Side-chain replacements in an antibody Fv against a CRM domain-containing protein

The starting design is an antibody Fv that sits across a helix, adjacent strands and loops of its target, a CRM domain-containing protein from Acidobacteriota (possibly just one domain of it). Every structure and effect described here is predicted, and none is measured.

Target sequence: MLTPRQRQHLKAKAHPLKANVHIGKAGLTDALAQELDVMLESLELMKLRLNQNTPEDEASAVEALTAKVPGLEVVRVLGHTVLVFRASRNKPTAYPLP

Starting design: VH: QVQLQESGPGLVKPSETLSLTCTVSGFKISDHKWHWVRQAPGKGLEWLGVIDVYEPPTYNTPFTSRLTISVDTSKNQFSLKLSSVTAADTAVYYCARETLMSLDHWGQGTLVTVSS VL: EIVLTQSPDFQSVTPKEKVTITCRASQSVKIFLHWYQQKPDQSPKLLIKHATRSVSGIPSRFSGSGSGTDFTLTINSLEAEDAATYYCQQNYEYPHTFGQGTKLEIK

The predicted pose of the binder on its target:
Amino acid sequence: MLTPRQRQHLKAKAHPLKANVHIGKAGLTDALAQELDVMLESLELMKLRLNQNTPEDEASAVEALTAKVPGLEVVRVLGHTVLVFRASRNKPTAYPLP
Amino acid sequence: QVQLQESGPGLVKPSETLSLTCTVSGFKISDHKWHWVRQAPGKGLEWLGVIDVYEPPTYNTPFTSRLTISVDTSKNQFSLKLSSVTAADTAVYYCARETLMSLDHWGQGTLVTVSS
Amino acid sequence: EIVLTQSPDFQSVTPKEKVTITCRASQSVKIFLHWYQQKPDQSPKLLIKHATRSVSGIPSRFSGSGSGTDFTLTINSLEAEDAATYYCQQNYEYPHTFGQGTKLEIK
């Protein structure tokens, strides 16, 4: 679980990032979760977009992400953008936490 | 069935504006990122730019002053305008869908010739 | 801008041979390197995503390896239908870039 200080640190690092992934009307499928696992292992910190046609509201999206992608932490939900984090398990993290 | 289809004039005069539209079927345009890529005859692929309904477009550096990419969600289309064209802009123009940071669907391409 | 350099530019190969095409990035693109096949007069087709991951509908003879700056596309037993131009592409950072292409012809 990220502390408030850790969340603020990650938000600052995330400022220049653009959303890499859209979650659309199919929602967070198992296939999408598997692809997110691969991307997150490499990028560690990334932005996702909840499209207007998604069946997920913000709270259900947070629950689905954390349930389907092991070790994923939701850093921030701002409008339709979800900032997610997971330190790499196979290399030194680019985002050491305070 | 064709899911991405480029359309527009195949011949454009120098100094004028090249205008193309990609019509998308089977996918909702707001669900993905959309790219324009071109290929001059006998040459390699050149990335032009990308649009996401929720963000301003991003353009390849040489095109920032001449290129406009836009989206029309009501028609499920996205478009390219390239101003002040020269013979160097003669190419096959492709539209492509981005899913999970790869270009997984491509249109058939349309040849645009810039000639007097 | 990240430059992708492919090698070789051109190769004439015999069916059943193992073919290796390399792509070197001027700086790390991590895993965000993709391979495309373009047959004559056709659109590019995605072969390998994220350096190593298979794509549905692509024959298993195609495989990818590498991360960071050095990447390889391998065709383990070349078939006549594999005559095409192959491109690597990075989308780790803007602007996205393609390699210059590698043309394979069958002897």
């Amino acid at each position: 679980m990220l502390t408030p200080r850790q969340r603020q640190h990650l938000k600052a690092k995330a400022h220049p990032l653009k959303a890499n992934v859209h979650i659309g009307k199919a929602g967070l499928t198992d296939a999408l979760a598997q692809e997110l696992d691969v991307m997150l292992e490499s990028l560690e910190l990334m932005k996702l977009r909840l499209n207007q046609n998604t069946p997920e509201d913000e709270a259900s999206a947070v629950e689905a992400l954390t349930a389907k992608v092991p070790g994923l932490e939701v850093v921030r939900v701002l409008g339709h953008t979800v900032l997610v984090f997971r330190a790499s398990r196979n290399k030194p993290t680019a985002y050491p936490l305070p | 069935q064709v899911q991405l289809q480029e359309s527009g004039p195949g011949l454009v005069k120098p100094s004028e504006t090249l205008s193309l539209t990609c019509t998308v079927s089977g996918f909702k345009i707001s669900d993905h990122k959309w790219h324009w890529v071109r290929q001059a005859p006998g040459k390699g692929l050149e990335w032009l730019g990308v649009i996401d309904v929720y963000e301003p477009p991003t353009y390849n550096t040489p095109f920032t002053s001449r290129l406009t990419i836009s989206v029309d969600t009501s028609k499920n289309q996205f478009s390219l305008k390239l101003s002040s064209v020269t013979a160097a802009d003669t190419a096959v123009y492709y539209c492509a869908r981005e899913t999970l940071m790869s270009l997984d669907h491509w249109g058939q391409g349309t040849l645009v010739t810039v000639s007097s | 801008e990240i430059v992708l350099t492919q090698s070789p530019d051109f190769q004439s190969v015999t069916p059943k041979e193992k073919v290796t095409i390399t792509c070197r990035a001027s700086q790390s693109v991590k895993i965000f390197l993709h391979w495309y096949q373009q047959k004559p007069d056709q659109s590019p087709k995605l072969l390998i995503k994220h350096a190593t991951r298979s794509v549905s509908g692509i024959p298993s003879r195609f495989s990818g390896s590498g991360s960071g700056t050095d990447f390889t596309l391998t065709i383990n037993s070349l078939e006549a239908e594999d005559a095409a131009t192959y491109y690597c592409q990075q989308n780790y950072e803007y602007p996205h870039t393609f390699g210059q292409g590698t043309k394979l012809e069958i002897k």

Binder residues carry H: for the heavy chain or L: for the light chain, and target residues have no prefix. Numbering is sequential along each chain.

The heavy chain covers the strands and loops. H:D31 hydrogen bonds to N51 and N53, H:D52 to H22, H:T58 to K18, and both H:K33 and H:E55 to the backbone of A19, while H:Y54 lies against H22, R49 and N51. In CDR-H3, H:L100 and H:M101 reach over to the helix. There the light chain rests on V38, M39, S42 and L43, and L:K49 and L:R53 form salt bridges with E35.

1. What does L:Y92L, in CDR-L3, do to the starting design? Result: Predicted binding is improved, and this mutant becomes the best design so far. Tyrosine rests against L43, whereas leucine only grazes it, and the backbone hydrogen bond from H:S30 to N51 also disappears. These losses do not explain the gain, but the aromatic ring appears dispensable.

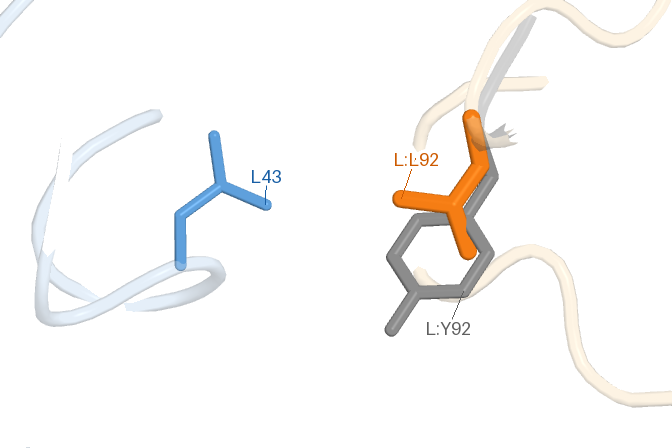
L:Y92L beside target L43, with the old side chain in gray, the new one in orange and the target residue in blue. The close-ups each come from a single predicted structure, whose polar contacts are dashed; a bond that most other predictions lack is treated as absent in the text.

2. How does H:D52N, in CDR-H2, compare with the best design so far? Result: Predicted binding is greatly reduced. Aspartate hydrogen bonds to H22 on a target strand, and with asparagine the complex cannot be placed reliably. The side chains are nearly the same size, so the histidine probably favors the charged carboxylate over a neutral amide. H:D52 stays.

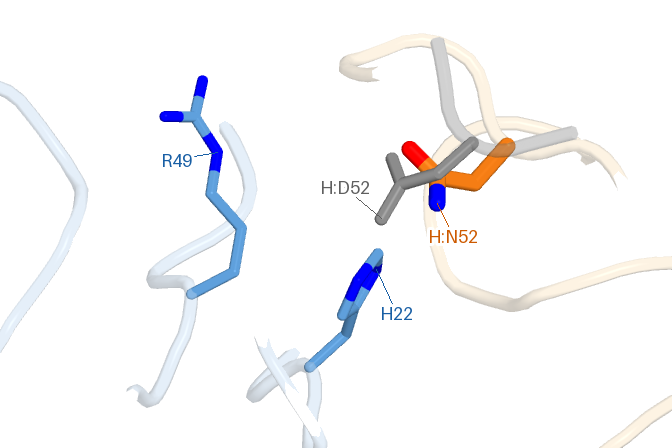
H:D52N with target residues H22 and R49.

3. What follows from H:H32S, in CDR-H1? Result: Predicted binding is essentially unchanged, and the replacement is not kept. Histidine and serine each make only marginal contact with H22, which suggests that the binder's ring contributes little here.

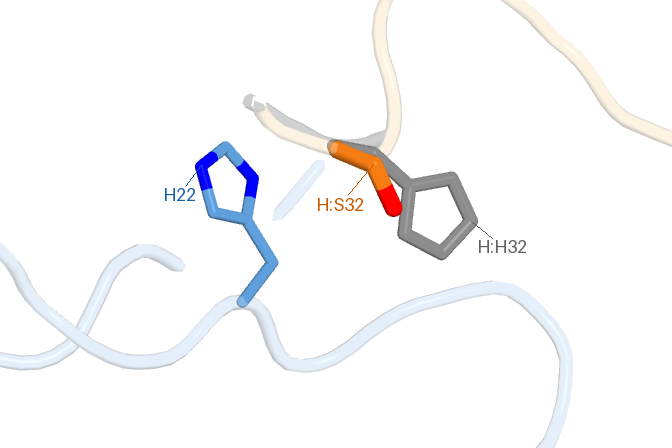
H:H32S near target H22.

4. How does the CDR-H2 mutant H:E55S fare? Result: It is expected to reduce affinity. Glutamate lies along K18 and hydrogen bonds to the A19 backbone, while serine holds no lasting contact, probably because it is too short to reach that loop. H:D52 now presses against H22 and H:Y54 gains a hydrogen bond to N51, but these apparently do not compensate. Glutamate is retained.

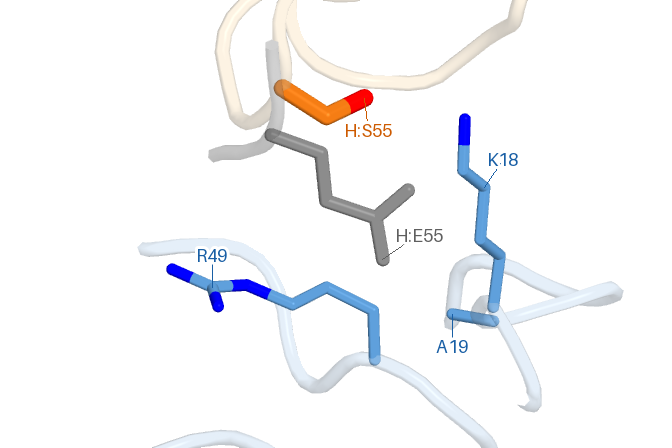
H:E55S with target residues K18, A19 and R49.

5. What is the effect of H:M101V, in CDR-H3? Result: Predicted binding is sharply reduced, so methionine stays. Its long, flexible side chain fits against both N20 and M39, whereas the valine mutant yields no dependable binding geometry. A short side chain that branches next to the backbone plausibly cannot fill the same space between loop and helix.

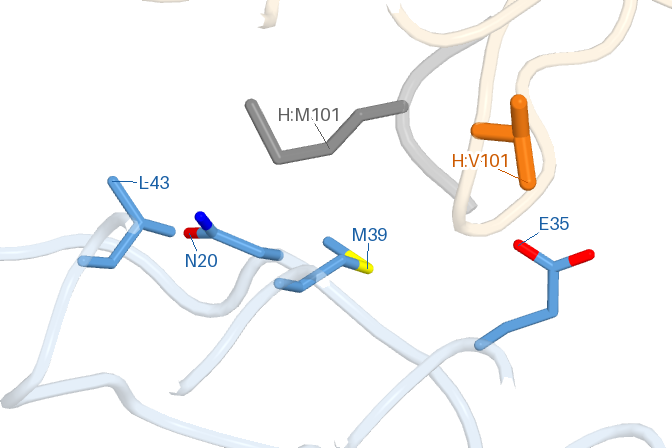
H:M101V laid onto the earlier design's pose, with target residues N20, E35, M39 and L43.

6. What happens with L:K49H, in the light-chain framework? Result: This replacement is expected to reduce affinity greatly and is dropped. Lysine forms a salt bridge with E35, and with histidine the placement of the binder becomes uncertain. Histidine is shorter and mostly uncharged at neutral pH, so loss of the charge pair is the likely cause. Framework residues can be part of an interface too.

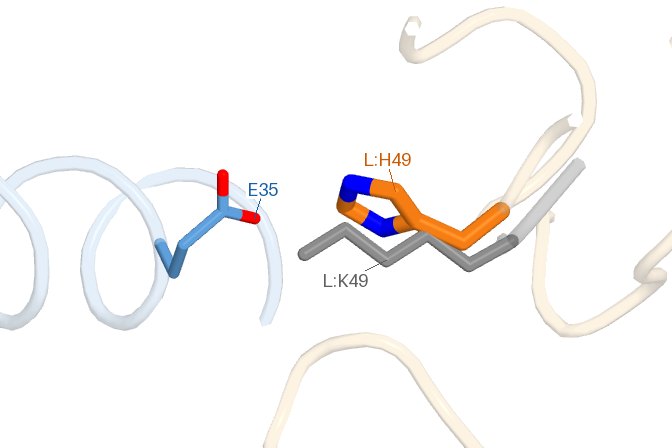
L:K49H beside target E35.

7. What do H:E55G and H:M101I do together? Result: Predicted binding is strongly reduced, and neither is kept. The original residues contact K18 and A19, and N20 and M39, respectively, but the mutant gives no trustworthy arrangement to compare. Glycine removes a side chain, and isoleucine branches near the backbone as valine does. Either could be harmful, and their shares cannot be separated.

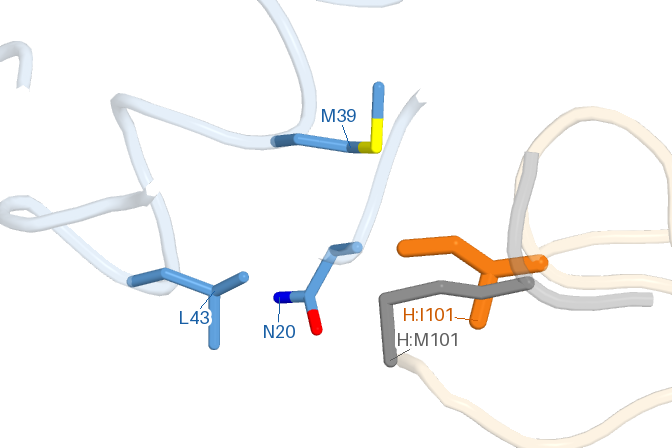
H:M101I with target residues N20, M39 and L43.

8. How does L:K30H, in CDR-L1, affect the design? Result: Predicted binding is reduced, and lysine remains. Lysine only skims S42 and L43, while histidine makes a hydrogen bond to S42. Elsewhere, L:R53 loses its packing against V38. That loss may outweigh the new bond, although the contacts do not settle the cause.

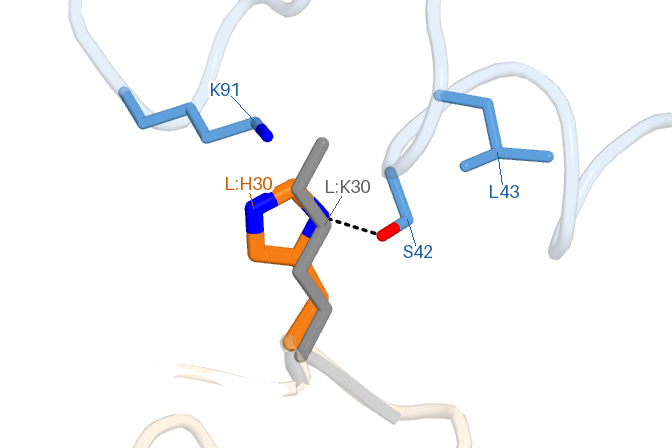
L:K30H with target residues S42, L43 and K91.

9. What comes of L:H50Y, in CDR-L2? Result: Tyrosine is expected to reduce affinity and is not adopted. It preserves histidine's packing against M39 and adds a hydrogen bond to E35, but the salt bridge from L:R53 to E35 is lost. The longer side chain may compete for the glutamate, trading a charged interaction for a neutral one.

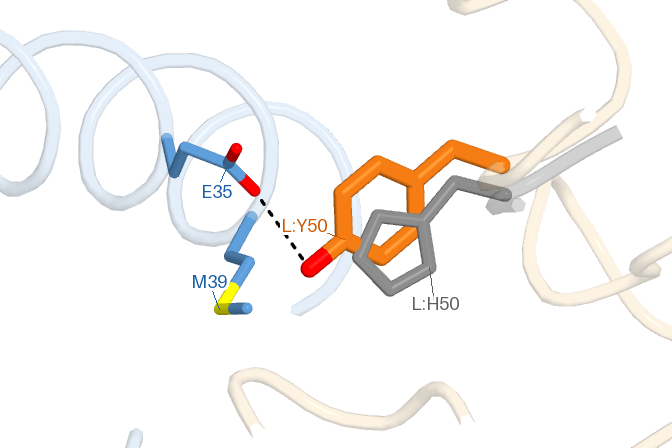
L:H50Y beside target residues E35 and M39.

10. What does H:T58N do in CDR-H2? Result: Predicted binding stays about the same, and the best design so far stands. Threonine hydrogen bonds to K18, which asparagine merely brushes. That neutral hydrogen bond seems to be worth little, perhaps because water can satisfy the lysine equally well.

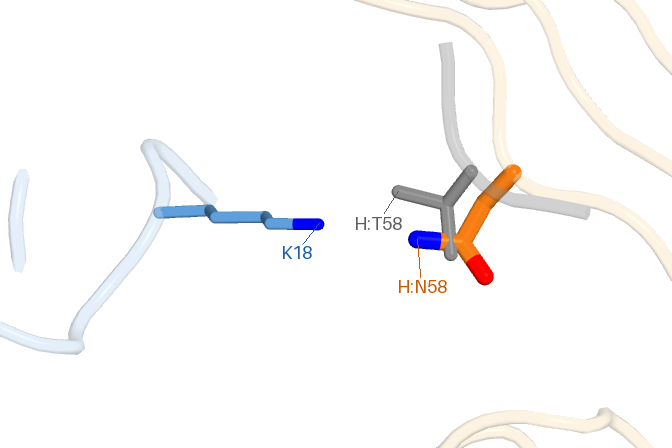
H:T58N near target K18.

11. What does H:T58D do at the same position? Result: It is expected to enhance affinity, and it joins L:Y92L in the best design so far. The hydrogen bond to K18 becomes a salt bridge. Since the similarly sized asparagine brings no benefit, the negative charge facing the lysine is the likely source of the gain.

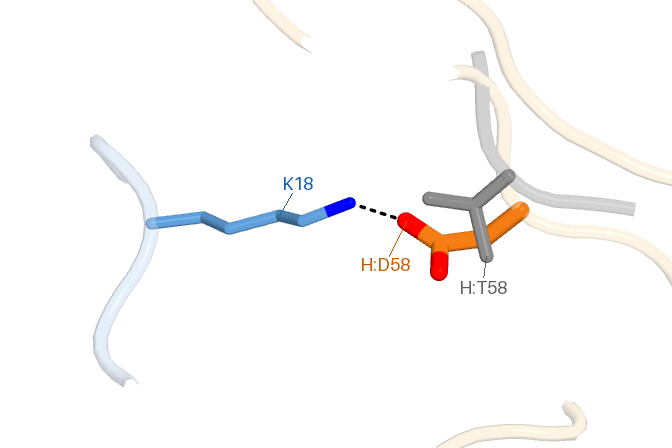
H:T58D near target K18.

12. How does H:P56E, also in CDR-H2, compare? Result: Predicted binding is effectively unchanged, so proline is kept. Both residues hydrogen bond to K18 through the binder's backbone, an interaction that needs no particular side chain. The added carboxylate gains no salt bridge, suggesting that a charge must be well placed to help.

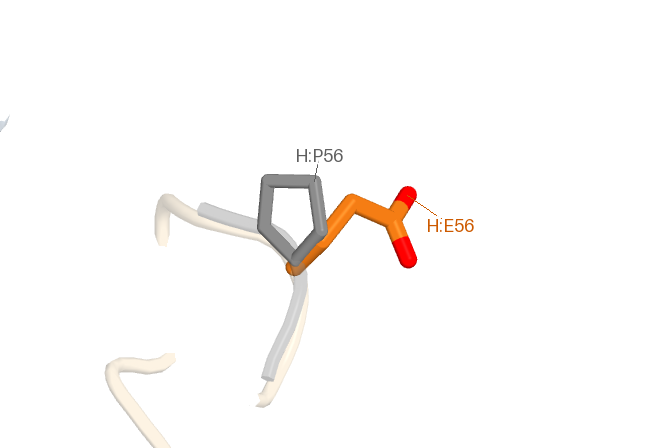
H:P56E, with no target residue close enough to be drawn.

13. What happens when H:P56D is combined with L:K49H? Result: Predicted binding is greatly reduced, and both are set aside. The backbone hydrogen bond from H:P56 to K18 and the salt bridge from L:K49 to E35 each fade to glancing contact, though H:L100 gains packing against M39. L:K49H alone causes a large drop in mutant 6 and could account for this one. The separate effect of H:P56D is unknown.

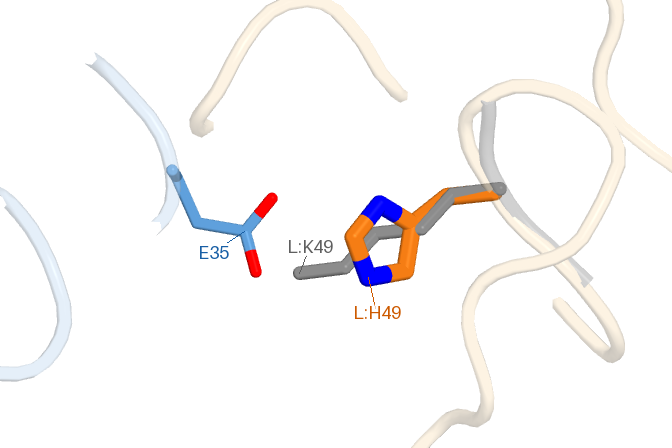
The L:K49H replacement with target E35.

14. How does the CDR-H3 mutant H:M101Q fare? Result: Glutamine is expected to reduce affinity, so methionine is retained. The new side chain still lies against M39 but no longer against N20. Glutamine has roughly methionine's reach, yet its polar amide probably suits this packed site less well than a nonpolar thioether does.

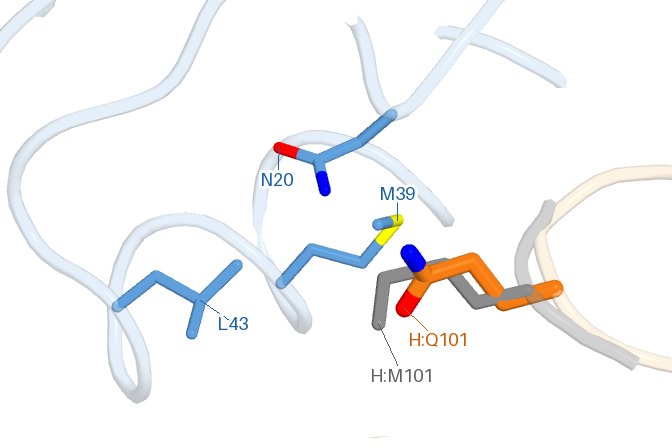
H:M101Q with target residues N20, M39 and L43.

15. What is the effect of H:S30N, in CDR-H1? Result: There is no appreciable change in predicted binding, and serine stays. Either residue sits at the fringe of H22 and N51, so exchanging one small polar side chain for another adds no firm interaction.

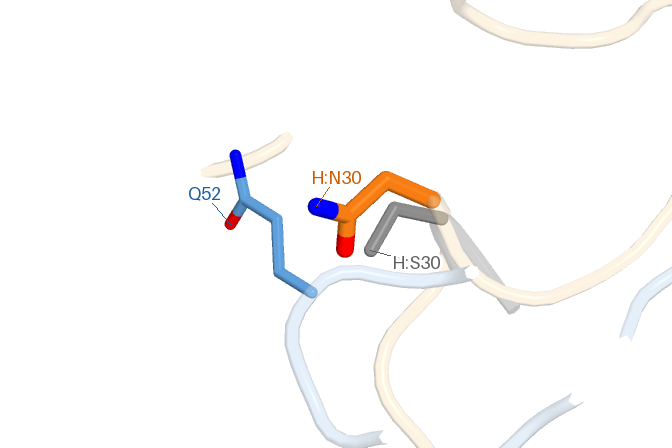
H:S30N near target Q52.

16. What do L:V55L, in CDR-L2, and L:N91S, in CDR-L3, do together? Result: Predicted binding is improved, and both enter the best design so far. Neither position touches the target consistently, before or after. Elsewhere, H:L100 gains packing against M39 and L:R53 loses it against V38. An indirect adjustment of the loops is possible, but the contacts give no clear explanation, and neither replacement can be credited alone.

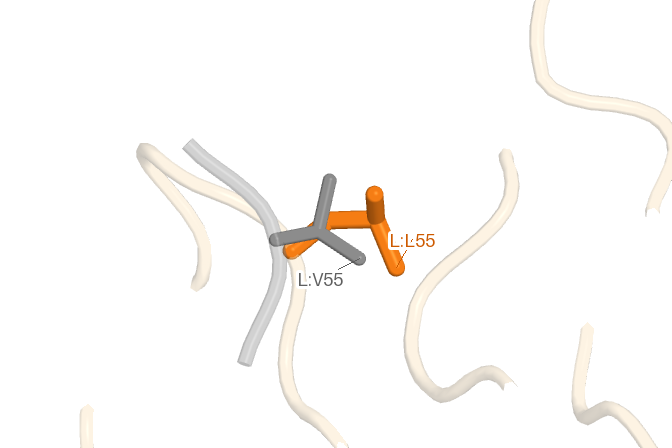
L:V55L, with no target residue near enough to be shown.

17. What follows from H:L100F, in CDR-H3? Result: Predicted binding is about the same, and leucine is kept. Leucine nestles against V21, E35 and M39. Phenylalanine keeps these contacts and extends to L32, while L:R53 again meets V38. The site appears to accept a larger hydrophobic side chain without rewarding the extra contact.

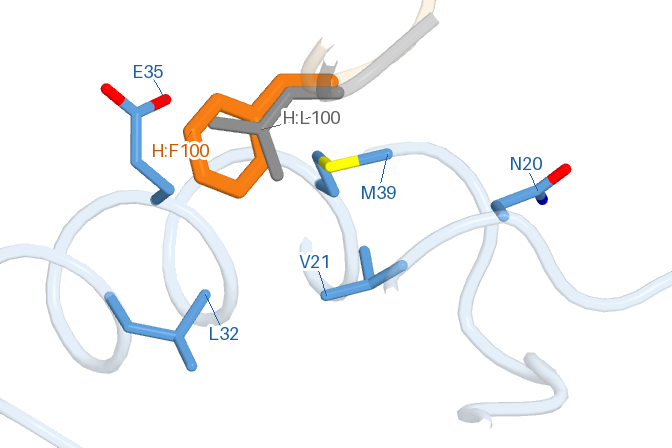
H:L100F with target residues N20, V21, L32, E35 and M39.

The best design overall is mutant 16, which carries H:T58D, L:V55L, L:N91S and L:Y92L. Its predicted binding is greatly improved over the start, and its interface is modelled with confidence.

Final design: VH: QVQLQESGPGLVKPSETLSLTCTVSGFKISDHKWHWVRQAPGKGLEWLGVIDVYEPPDYNTPFTSRLTISVDTSKNQFSLKLSSVTAADTAVYYCARETLMSLDHWGQGTLVTVSS VL: EIVLTQSPDFQSVTPKEKVTITCRASQSVKIFLHWYQQKPDQSPKLLIKHATRSLSGIPSRFSGSGSGTDFTLTINSLEAEDAATYYCQQSLEYPHTFGQGTKLEIK

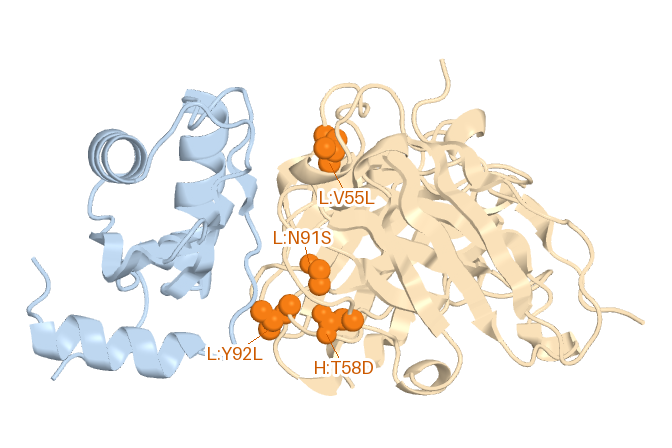
The whole final complex, with the target in pale blue, the binder in pale orange and the side chains that differ from the start as orange spheres.

Along the target's strands and loops, the predictions favor well-placed acidic side chains: H:D52 at H22, H:D58 at K18, and H:E55 reaching K18, the A19 backbone and, in the final complex, R49. H:D31, H:K33 and H:Y54 also hold this surface, although no mutant tests them.

Toward the helix, they favor a long, unbranched, nonpolar side chain at H:M101 and accept either leucine or phenylalanine at H:L100. E35 appears best served by the positive charges of L:K49 and L:R53, while L:I31, L:F32 and L:H50 cover M39, S42 and L43. Leucine at light-chain position 92 and the pairing of L:L55 with L:S91 are also favored, for reasons the contacts leave open.

The predictions argue against neutralizing H:D52 or L:K49, shortening H:E55, putting a branched or polar side chain at H:M101, and adding a hydrogen bond at the expense of an existing interaction, as with L:K30H and L:H50Y.